Side-chain replacements in a minibinder against dihydropteroate synthase

The target, dihydropteroate synthase from the Terrabacteria group: MATVAAEYNIPCILMHNREEKPYTNLMKDVLEDLIESINIALDAGVKRENIILDPGIGFAKSYEENLIVMNNLEKIVKMGYPVLLATSRKSMIGFALDLPVTKRLEGTIATTVMGIMKGCKIIRVHDIVENKRACIMTDKILKMK

The starting binder, 63 residues long: RPPRVRVAEFRDADGEKVVLIHLGLPRPILEVEPGDRVEVIEDDEGFLIRVNGRPEAVIYYNR

Modelled complex:
């Protein structure tokens, strides 16, 4: 996969995931795993400007670990790459709100706004109109000193 | 210059509609126009997005 991104000079999104290896310090471990992925991509010839990071909400993380990552997104943003946040309709929201997939829009919007406020540059969602409006409104506010 | 908020909409490998909303990037990571054929090819390392037969983005699961 990384060699295809290098060959075609295209965006390469590095999503945090982990095989069954327990965390000892969640955010430190997430950052170190992402550094490893970055180094693999760079070694395969992926250009730094094509690298995008994704915290991998819902992958290899418990409910509480997903919430902790959400509350610490700025630490991933500070690694110096654009961050893609994909939370839409995910089980983290369903568990927090006790709601089925079809009723997770408001929770999705809350995580969308939080992600933008913490510096995420790409949002992956299902509900285009509602989330686009939330992104525009949040972005306009954040441009104010 | 491009708008600060830009959207790419496509269907994933399962046929589910997915949207990427971009904020303040020089260009979107993926551009899709009506009528474009989007293929999502997934394996155990991640997935490749092709638009009209050409690779346009890769998502790579780290270990």
């Amino acid at each position: 996969m990384a060699t295809v991104a290098a060959e075609y000079n295209i965006p390469c999104i590095l999503m945090h995931n982990r095989e069954e290896k327990p965390y000892t310090n969640l955010m430190k471990d997430v950052l170190e795993d992402l550094i490893e992925s970055i180094n693999i991509a760079l070694d395969a010839g992926v250009k730094r400007e094509n690298i995008i990071l994704d915290p991998g909400i819902g992958f290899a993380k418990s409910y509480e670990e997903n919430l902790i990552v959400m509350n610490n997104l700025e630490k991933i943003v500070k690694m110096g790459y654009p961050v893609l946040l994909a939370t839409s309709r995910k089980s983290m929201i369903g568990f927090a709100l006790d709601l089925p997939v079809t009723k997770r829009l408001e929770g999705t919007i809350a995580t969308t706004v939080m992600g933008i406020m913490k510096g995420c540059k790409i949002i992956r969602v299902h509900d285009i109109v509602e989330n686009k409006r939330a992104c525009i409104m949040t972005d306009k506010i954040l441009k104010m000193k | 210059r491009p708008p600060r908020v830009r959207v790419a909409e496509f269907r994933d490998a399962d046929g589910e509609k997915v949207v990427l909303i971009h904020l303040g990037l020089p260009r979107p990571i993926l551009e899709v126009e009506p009528g474009d054929r989007v293929e999502v090819i997934e394996d155990d390392e991640g997935f490749l997005i092709r638009v009209n037969g050409r690779p346009e983005a890769v998502i790579y699961y780290n270990r």

The site combines target strands with neighboring helices. The binder's second strand makes backbone hydrogen bonds to target K121, I123 and V125, while its side chains meet the helix bearing K132, C135 and D139. Its fifth strand pairs with target P11, I13 and M15, beside the target's N-terminal helix.

Nothing here is measured in a lab: the structures are computed, and each effect is judged from the modelled interface. Every mutant is compared with the parent sequence, the best design up to that point.

The first mutant combines L48→W, V58→S and N62→Y, and predicted affinity is about unchanged. W48 touches target M1 as the leucine does. S58 keeps the backbone pairing and adds a hydrogen bond to the backbone of target P11, but lets go of V4 and A5. Y62 reaches target D33 and hydrogen-bonds to E36. Gains may offset losses, and the parent sequence stays.

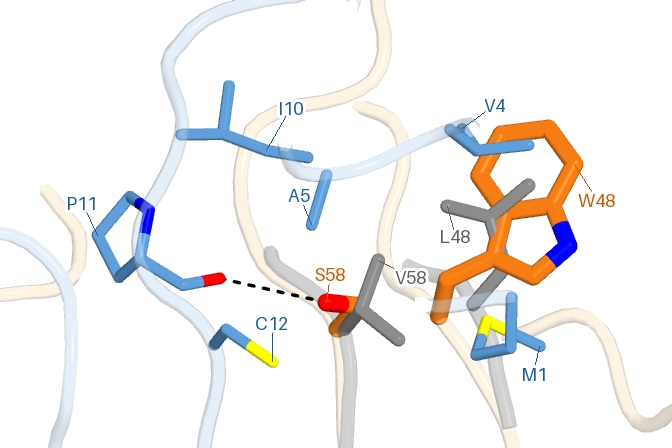
V58→S and L48→W beside target M1, V4, A5 and P11, with old side chains gray, new ones orange and target residues blue. Only one of the repeated predictions is pictured each time, with dashes for its possible hydrogen bonds; only those that persist from model to model count as bonds in the text.

With N62→R alone, predicted affinity rises. The asparagine, in the binder's C-terminal loop, hydrogen-bonds to the backbone of target M15 and N17. Arginine trades these bonds for a salt bridge with target E36, while binder Y60 loses contact with target M1. A long, positive side chain plausibly suits this acidic helix. R62 is carried forward.

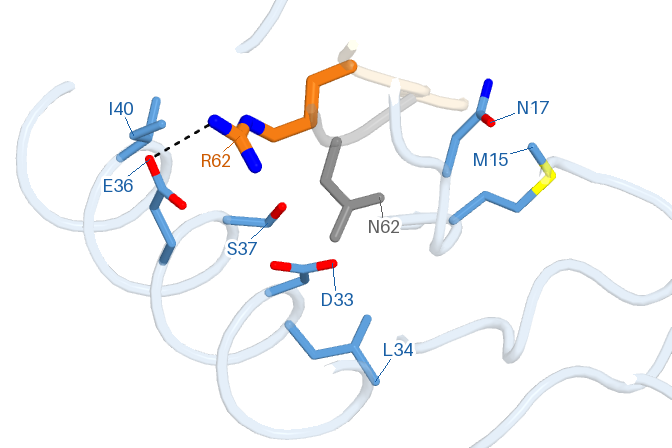
N62→R with target M15, N17, D33 and E36.

The replacement I21→W makes predicted affinity fall sharply. On the second strand, I21 pairs with the backbone of target I123 and nestles among V125, N131, K132 and C135. The mutant cannot be placed reliably on the target, so its contacts are unknown. The rigid indole is probably too large for the space between strand and helix, and isoleucine stays.

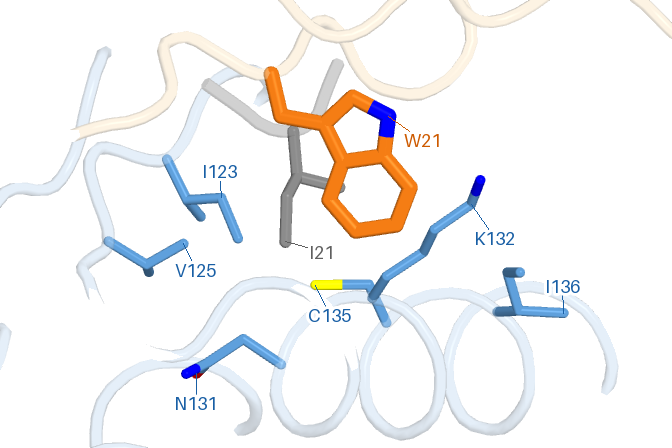
I21→W among target I123, V125, N131, K132 and C135.

Predicted affinity falls with L25→V. From a binder loop, the leucine spans target P82, K121 and I122, whereas valine reaches only K121. Binder E9 also loses contact with target I128. Valine seems too short to cover this largely nonpolar patch, so the parent sequence keeps L25.

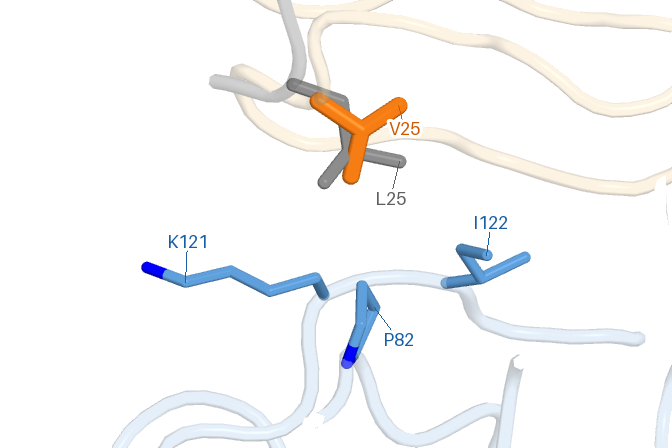
L25→V next to target P82, K121 and I122.

When L23→H, I29→P and L48→Y are made together, predicted affinity falls steeply. In the parent sequence, L23 lies against target I116, K121 and D139, I29 covers target P11, I13, I52 and I122, and L48 touches target M1. No dependable complex emerges for the mutant. Histidine brings polarity to a hydrophobic contact, and proline may distort its loop, but the blame cannot be assigned to any one replacement. None is kept.

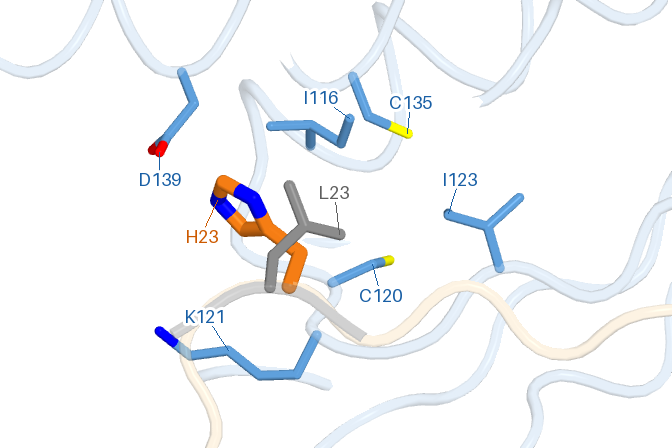
L23→H with target I116, K121, C135 and D139.

The next mutant carries V19→A, and predicted affinity rises greatly. This second-strand valine touches target V125 and I128. Alanine gives up the side-chain contact with V125 but keeps the backbone hydrogen bond to it and still meets I128, while binder V18 gains contact with target H126. The smaller side chain may let the strands settle together more comfortably, although the contacts hardly explain so large an effect. A19 joins the parent sequence.

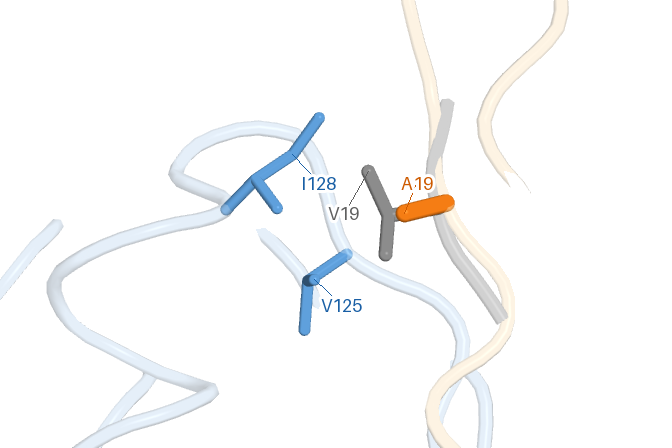
V19→A beside target V125 and I128.

For Y60→V, predicted affinity rises. On the fifth strand, the tyrosine touches target M1 and L14 and pairs with the backbone of I13 and M15. Valine preserves the pairing and the L14 contact, though it does not reach M1 here. Since it adds no contact, the benefit may come from valine's preference for strands or from shedding an awkward ring. V60 is carried forward.

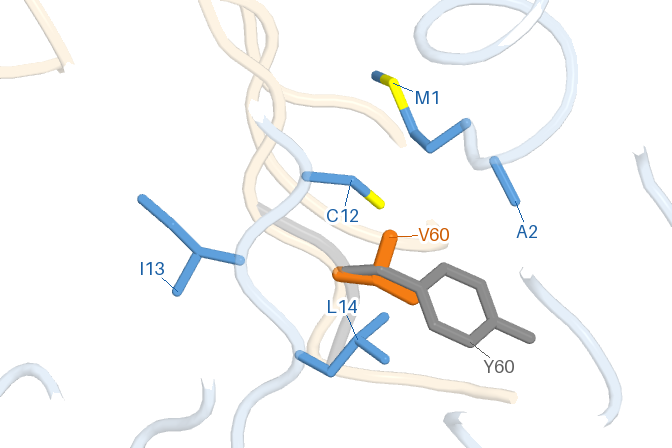
Y60→V near target M1, I13 and L14.

E56→F brings a large fall in predicted affinity. Glutamate and phenylalanine both merely graze target I10 and P11 from the fifth strand. The losses appear elsewhere, as binder L23 parts from target C135 and binder I29 from target I13. The local contacts do not explain this, though swapping a charge for an aromatic ring may disturb the binder's fold or seating. E56 stays.

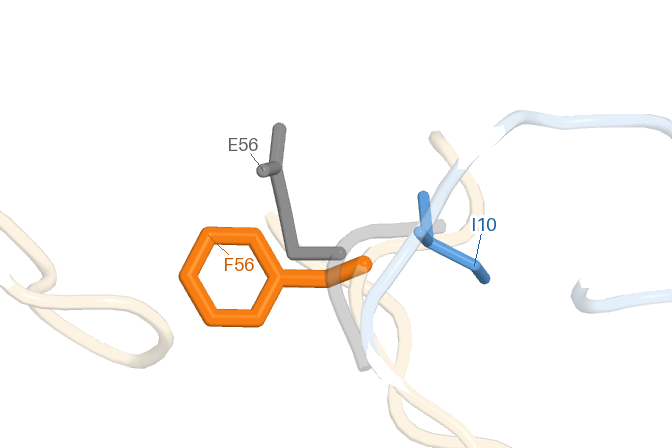
E56→F beside target I10.

Under R62→N, predicted affinity holds about level. In the current parent sequence, the arginine no longer bridges to target E36 and only brushes E19, while asparagine hydrogen-bonds to target N17. There is apparently little left to lose by removing the charge, which suggests that a residue's value depends on the sequence around it. The parent sequence retains R62.

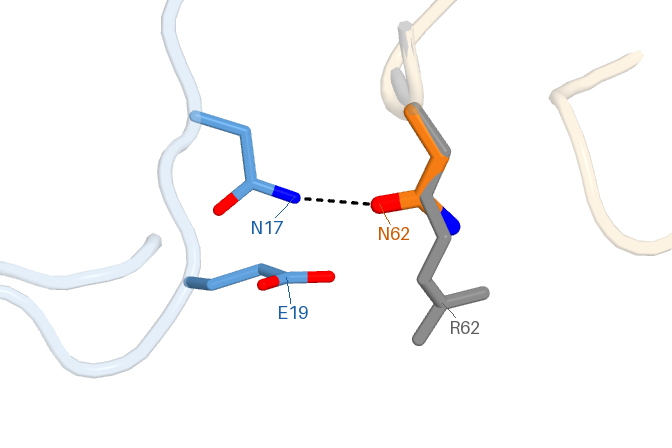
R62→N with target N17 and E19.

Combining L23→V, A57→L and R62→N makes predicted affinity rise. V23 keeps the leucine's contacts with target I116, C135 and D139 and its backbone bond to K121. On the fifth strand, where A57 scarcely reaches the target, L57 rests against target P11 and I13. N62 again bonds to target N17. Elsewhere, binder V5 gains target C135, and binder D43, E45 and L48 lose their contacts with target M1. Since R62→N alone is neutral, the gain probably involves the other replacements, perhaps through added hydrophobic contact, but neither is tested alone. All three are carried forward.

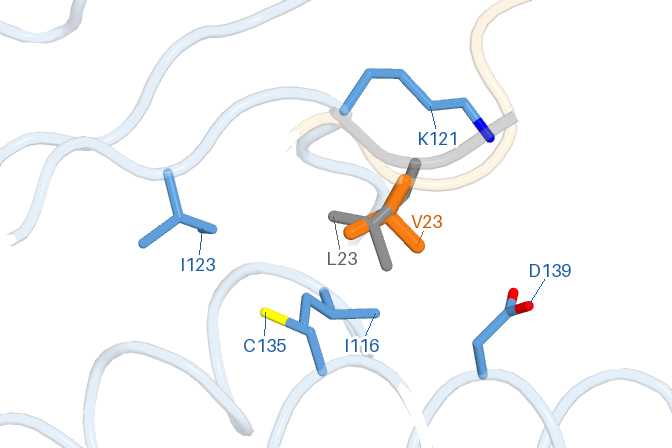
L23→V among target I116, K121, C135 and D139.

A mutant with K17→H, I59→T and N62→Q shows little change in predicted affinity. H17 loses the lysine's contact with target I128, while T59 still touches target I13. Q62 exchanges the hydrogen bond to target N17 for bonds to M15, D33 and S37. However, binder Y61 and R63 lose their own bonds to target N17, so the tail seems to swap one useful arrangement for another. The parent sequence stands.

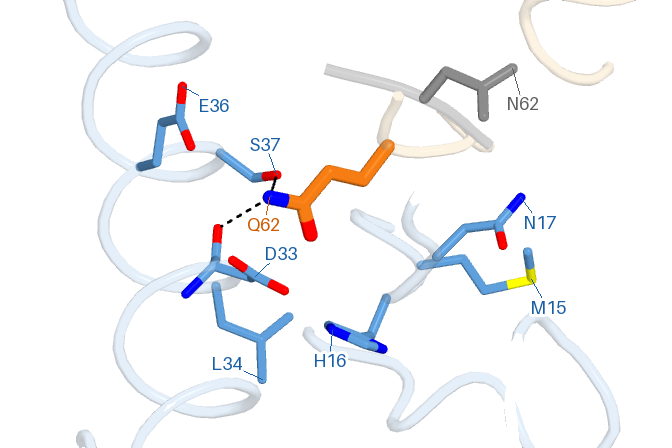
N62→Q with target M15, N17, D33 and S37.

With E9→W, K17→L and L20→D, predicted affinity falls. On the first strand, W9 makes less contact with target I128 than the glutamate does, while L17 touches it as the lysine does. Binder L20 lies against target I122 and R124, and D20 keeps the former contact and forms a salt bridge with the latter. That bridge may not repay the cost of stripping water from aspartate, which is also poorly suited to strands, but the effects cannot be separated. The mutant is set aside.

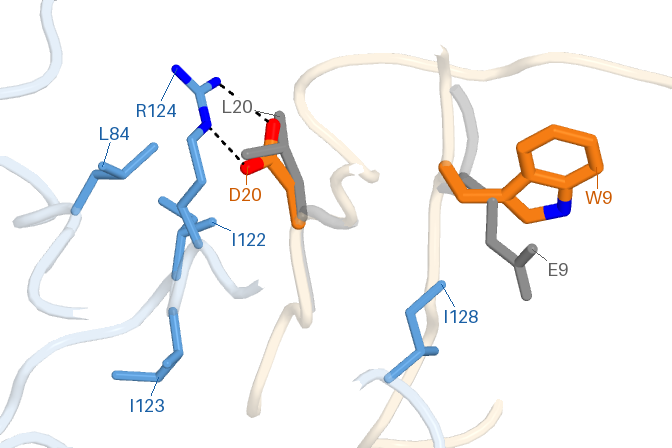
L20→D and E9→W near target I122, R124 and I128.

Predicted affinity hardly moves with E45→R. Either side chain on this binder loop only skims target M1, so reversing the charge presumably has little to act on. The parent sequence keeps E45.

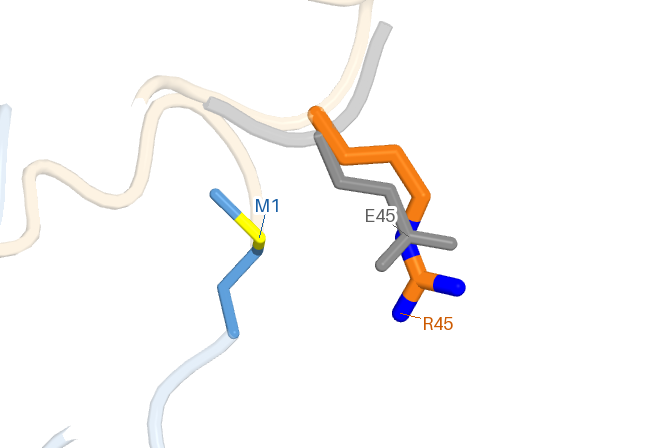
E45→R beside target M1.

I21→M leaves predicted affinity about the same. Methionine retains the backbone bond to target I123 and the contacts with V125, N131, K132 and C135, and also reaches I128. Set against the tryptophan result, this suggests that the pocket accepts a flexible hydrophobic chain of roughly isoleucine's volume but not a broad ring. I21 remains.

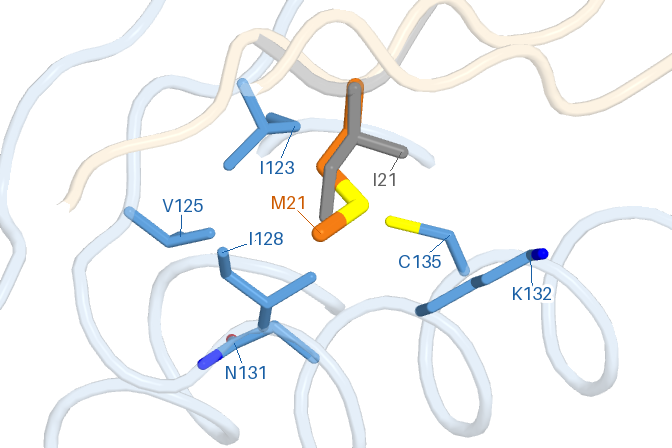
I21→M among target V125, I128, N131, K132 and C135.

Together, L48→M, I59→Y and N62→L produce no clear shift in predicted affinity. Binder position 48, on the fourth strand, stays at the fringe of target M1 and V4. Y59 keeps the contact with target I13, adds M15 and hydrogen-bonds to D54. L62 touches target N17 without the asparagine's hydrogen bond, and binder V60 loses target M1. These changes may cancel, and none is adopted.

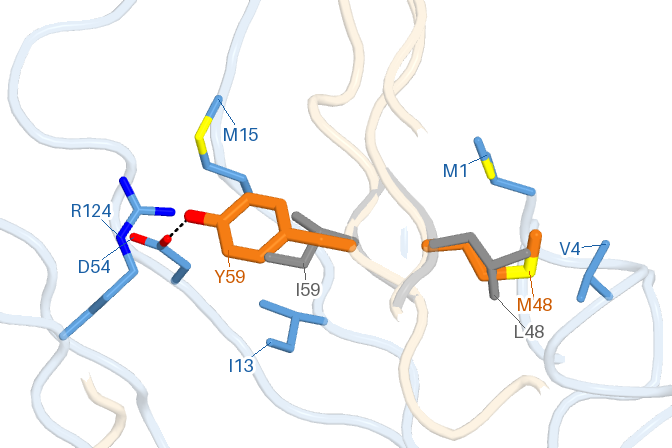
I59→Y and L48→M with target M1, V4, I13, M15 and D54.

After D43→M, predicted affinity is essentially steady. Methionine extends from the third strand to lie against target M1, which the aspartate only grazes, and binder V58 gains contact with target C12. Chain ends are often mobile, which may be why more contact with M1 earns so little. D43 is retained.

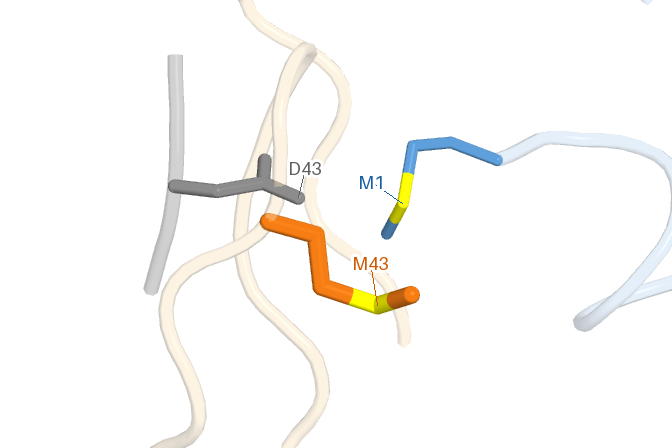
D43→M next to target M1.

In the V58→W mutant, predicted affinity falls. The valine fits against target M1, V4 and A5 while pairing with P11 and I13. Tryptophan keeps most of this, but trades its packing against M1 for a hydrogen bond to that residue's backbone. Target M1 also gains contact with binder E45 and loses it with binder V60. The large ring may crowd the target's N-terminus, and V58 stays.

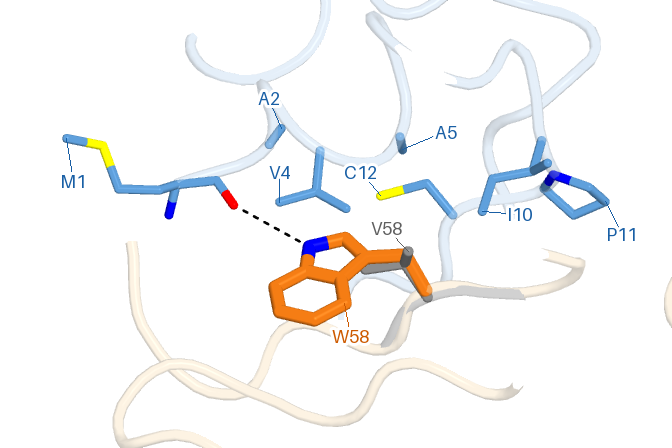
V58→W near target M1, V4, A5 and P11.

With P55→I, predicted affinity is much as before. The fifth-strand proline touches target Y8, and isoleucine extends that contact to V4 and I10. The contacts do not show why the added hydrophobic surface brings no benefit. The parent sequence keeps P55.

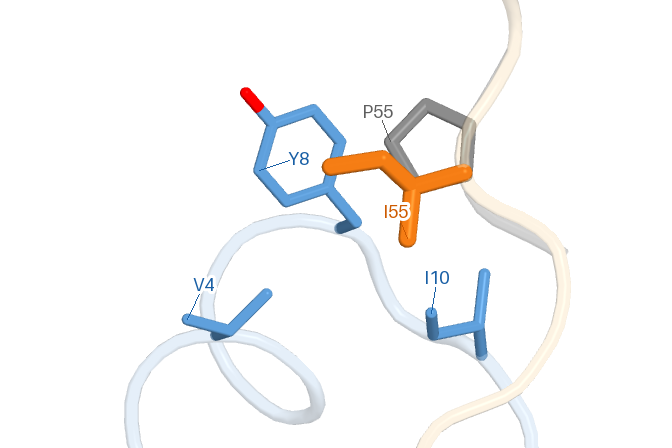
P55→I with target V4, Y8 and I10.

The best design overall carries V19→A, L23→V, A57→L and Y60→V, with position 62 back at its original asparagine. Its predicted affinity is far above that of the start, and its interface is modelled with confidence.

Its sequence: RPPRVRVAEFRDADGEKVALIHVGLPRPILEVEPGDRVEVIEDDEGFLIRVNGRPELVIVYNR

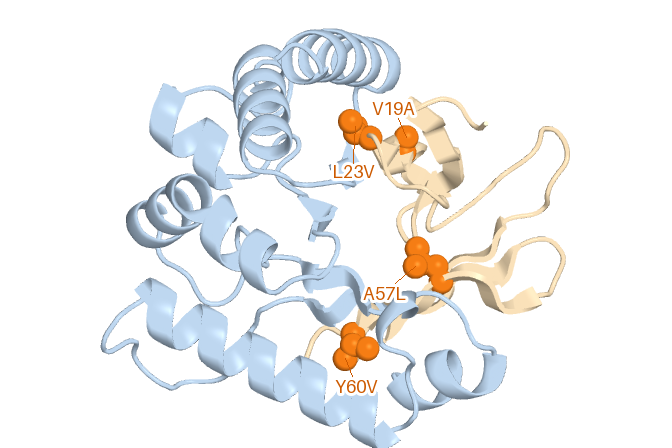
The whole final complex, with the target pale blue, the binder pale orange and the side chains that differ from the start as orange spheres.

The predictions favor a binder that pairs its strands with both target segments, K121 to V125 and P11 to M15, and lines them with hydrophobic side chains of modest size. On the binder's second strand, that means alanine at 19, isoleucine or methionine in the pocket at 21, and aliphatic residues at 20 and 23. On the fifth strand, the favored combination has leucine at 57 against target P11 and I13, with compact valines at 58 and 60. In the binder loop, position 25 needs leucine's reach, and I29 covers the nonpolar surface between the two target segments.

Polar contacts sit around this core in the best model, where binder R4 bridges to target D139, binder N62 bonds to target N17, and binder R63 bridges to target D33 and E36. Binder positions 43, 45 and 55 tolerate the replacements tried, and 48, 59 and 62 appear permissive in several combinations. The predictions argue against tryptophan at 21 or 58, phenylalanine in place of E56, and shortening L25. They also disfavor the combinations that put histidine at 23 with proline at 29, or aspartate at 20 with tryptophan at 9. Along the paired strands, a side chain that fits is expected to serve better than one that simply adds bulk.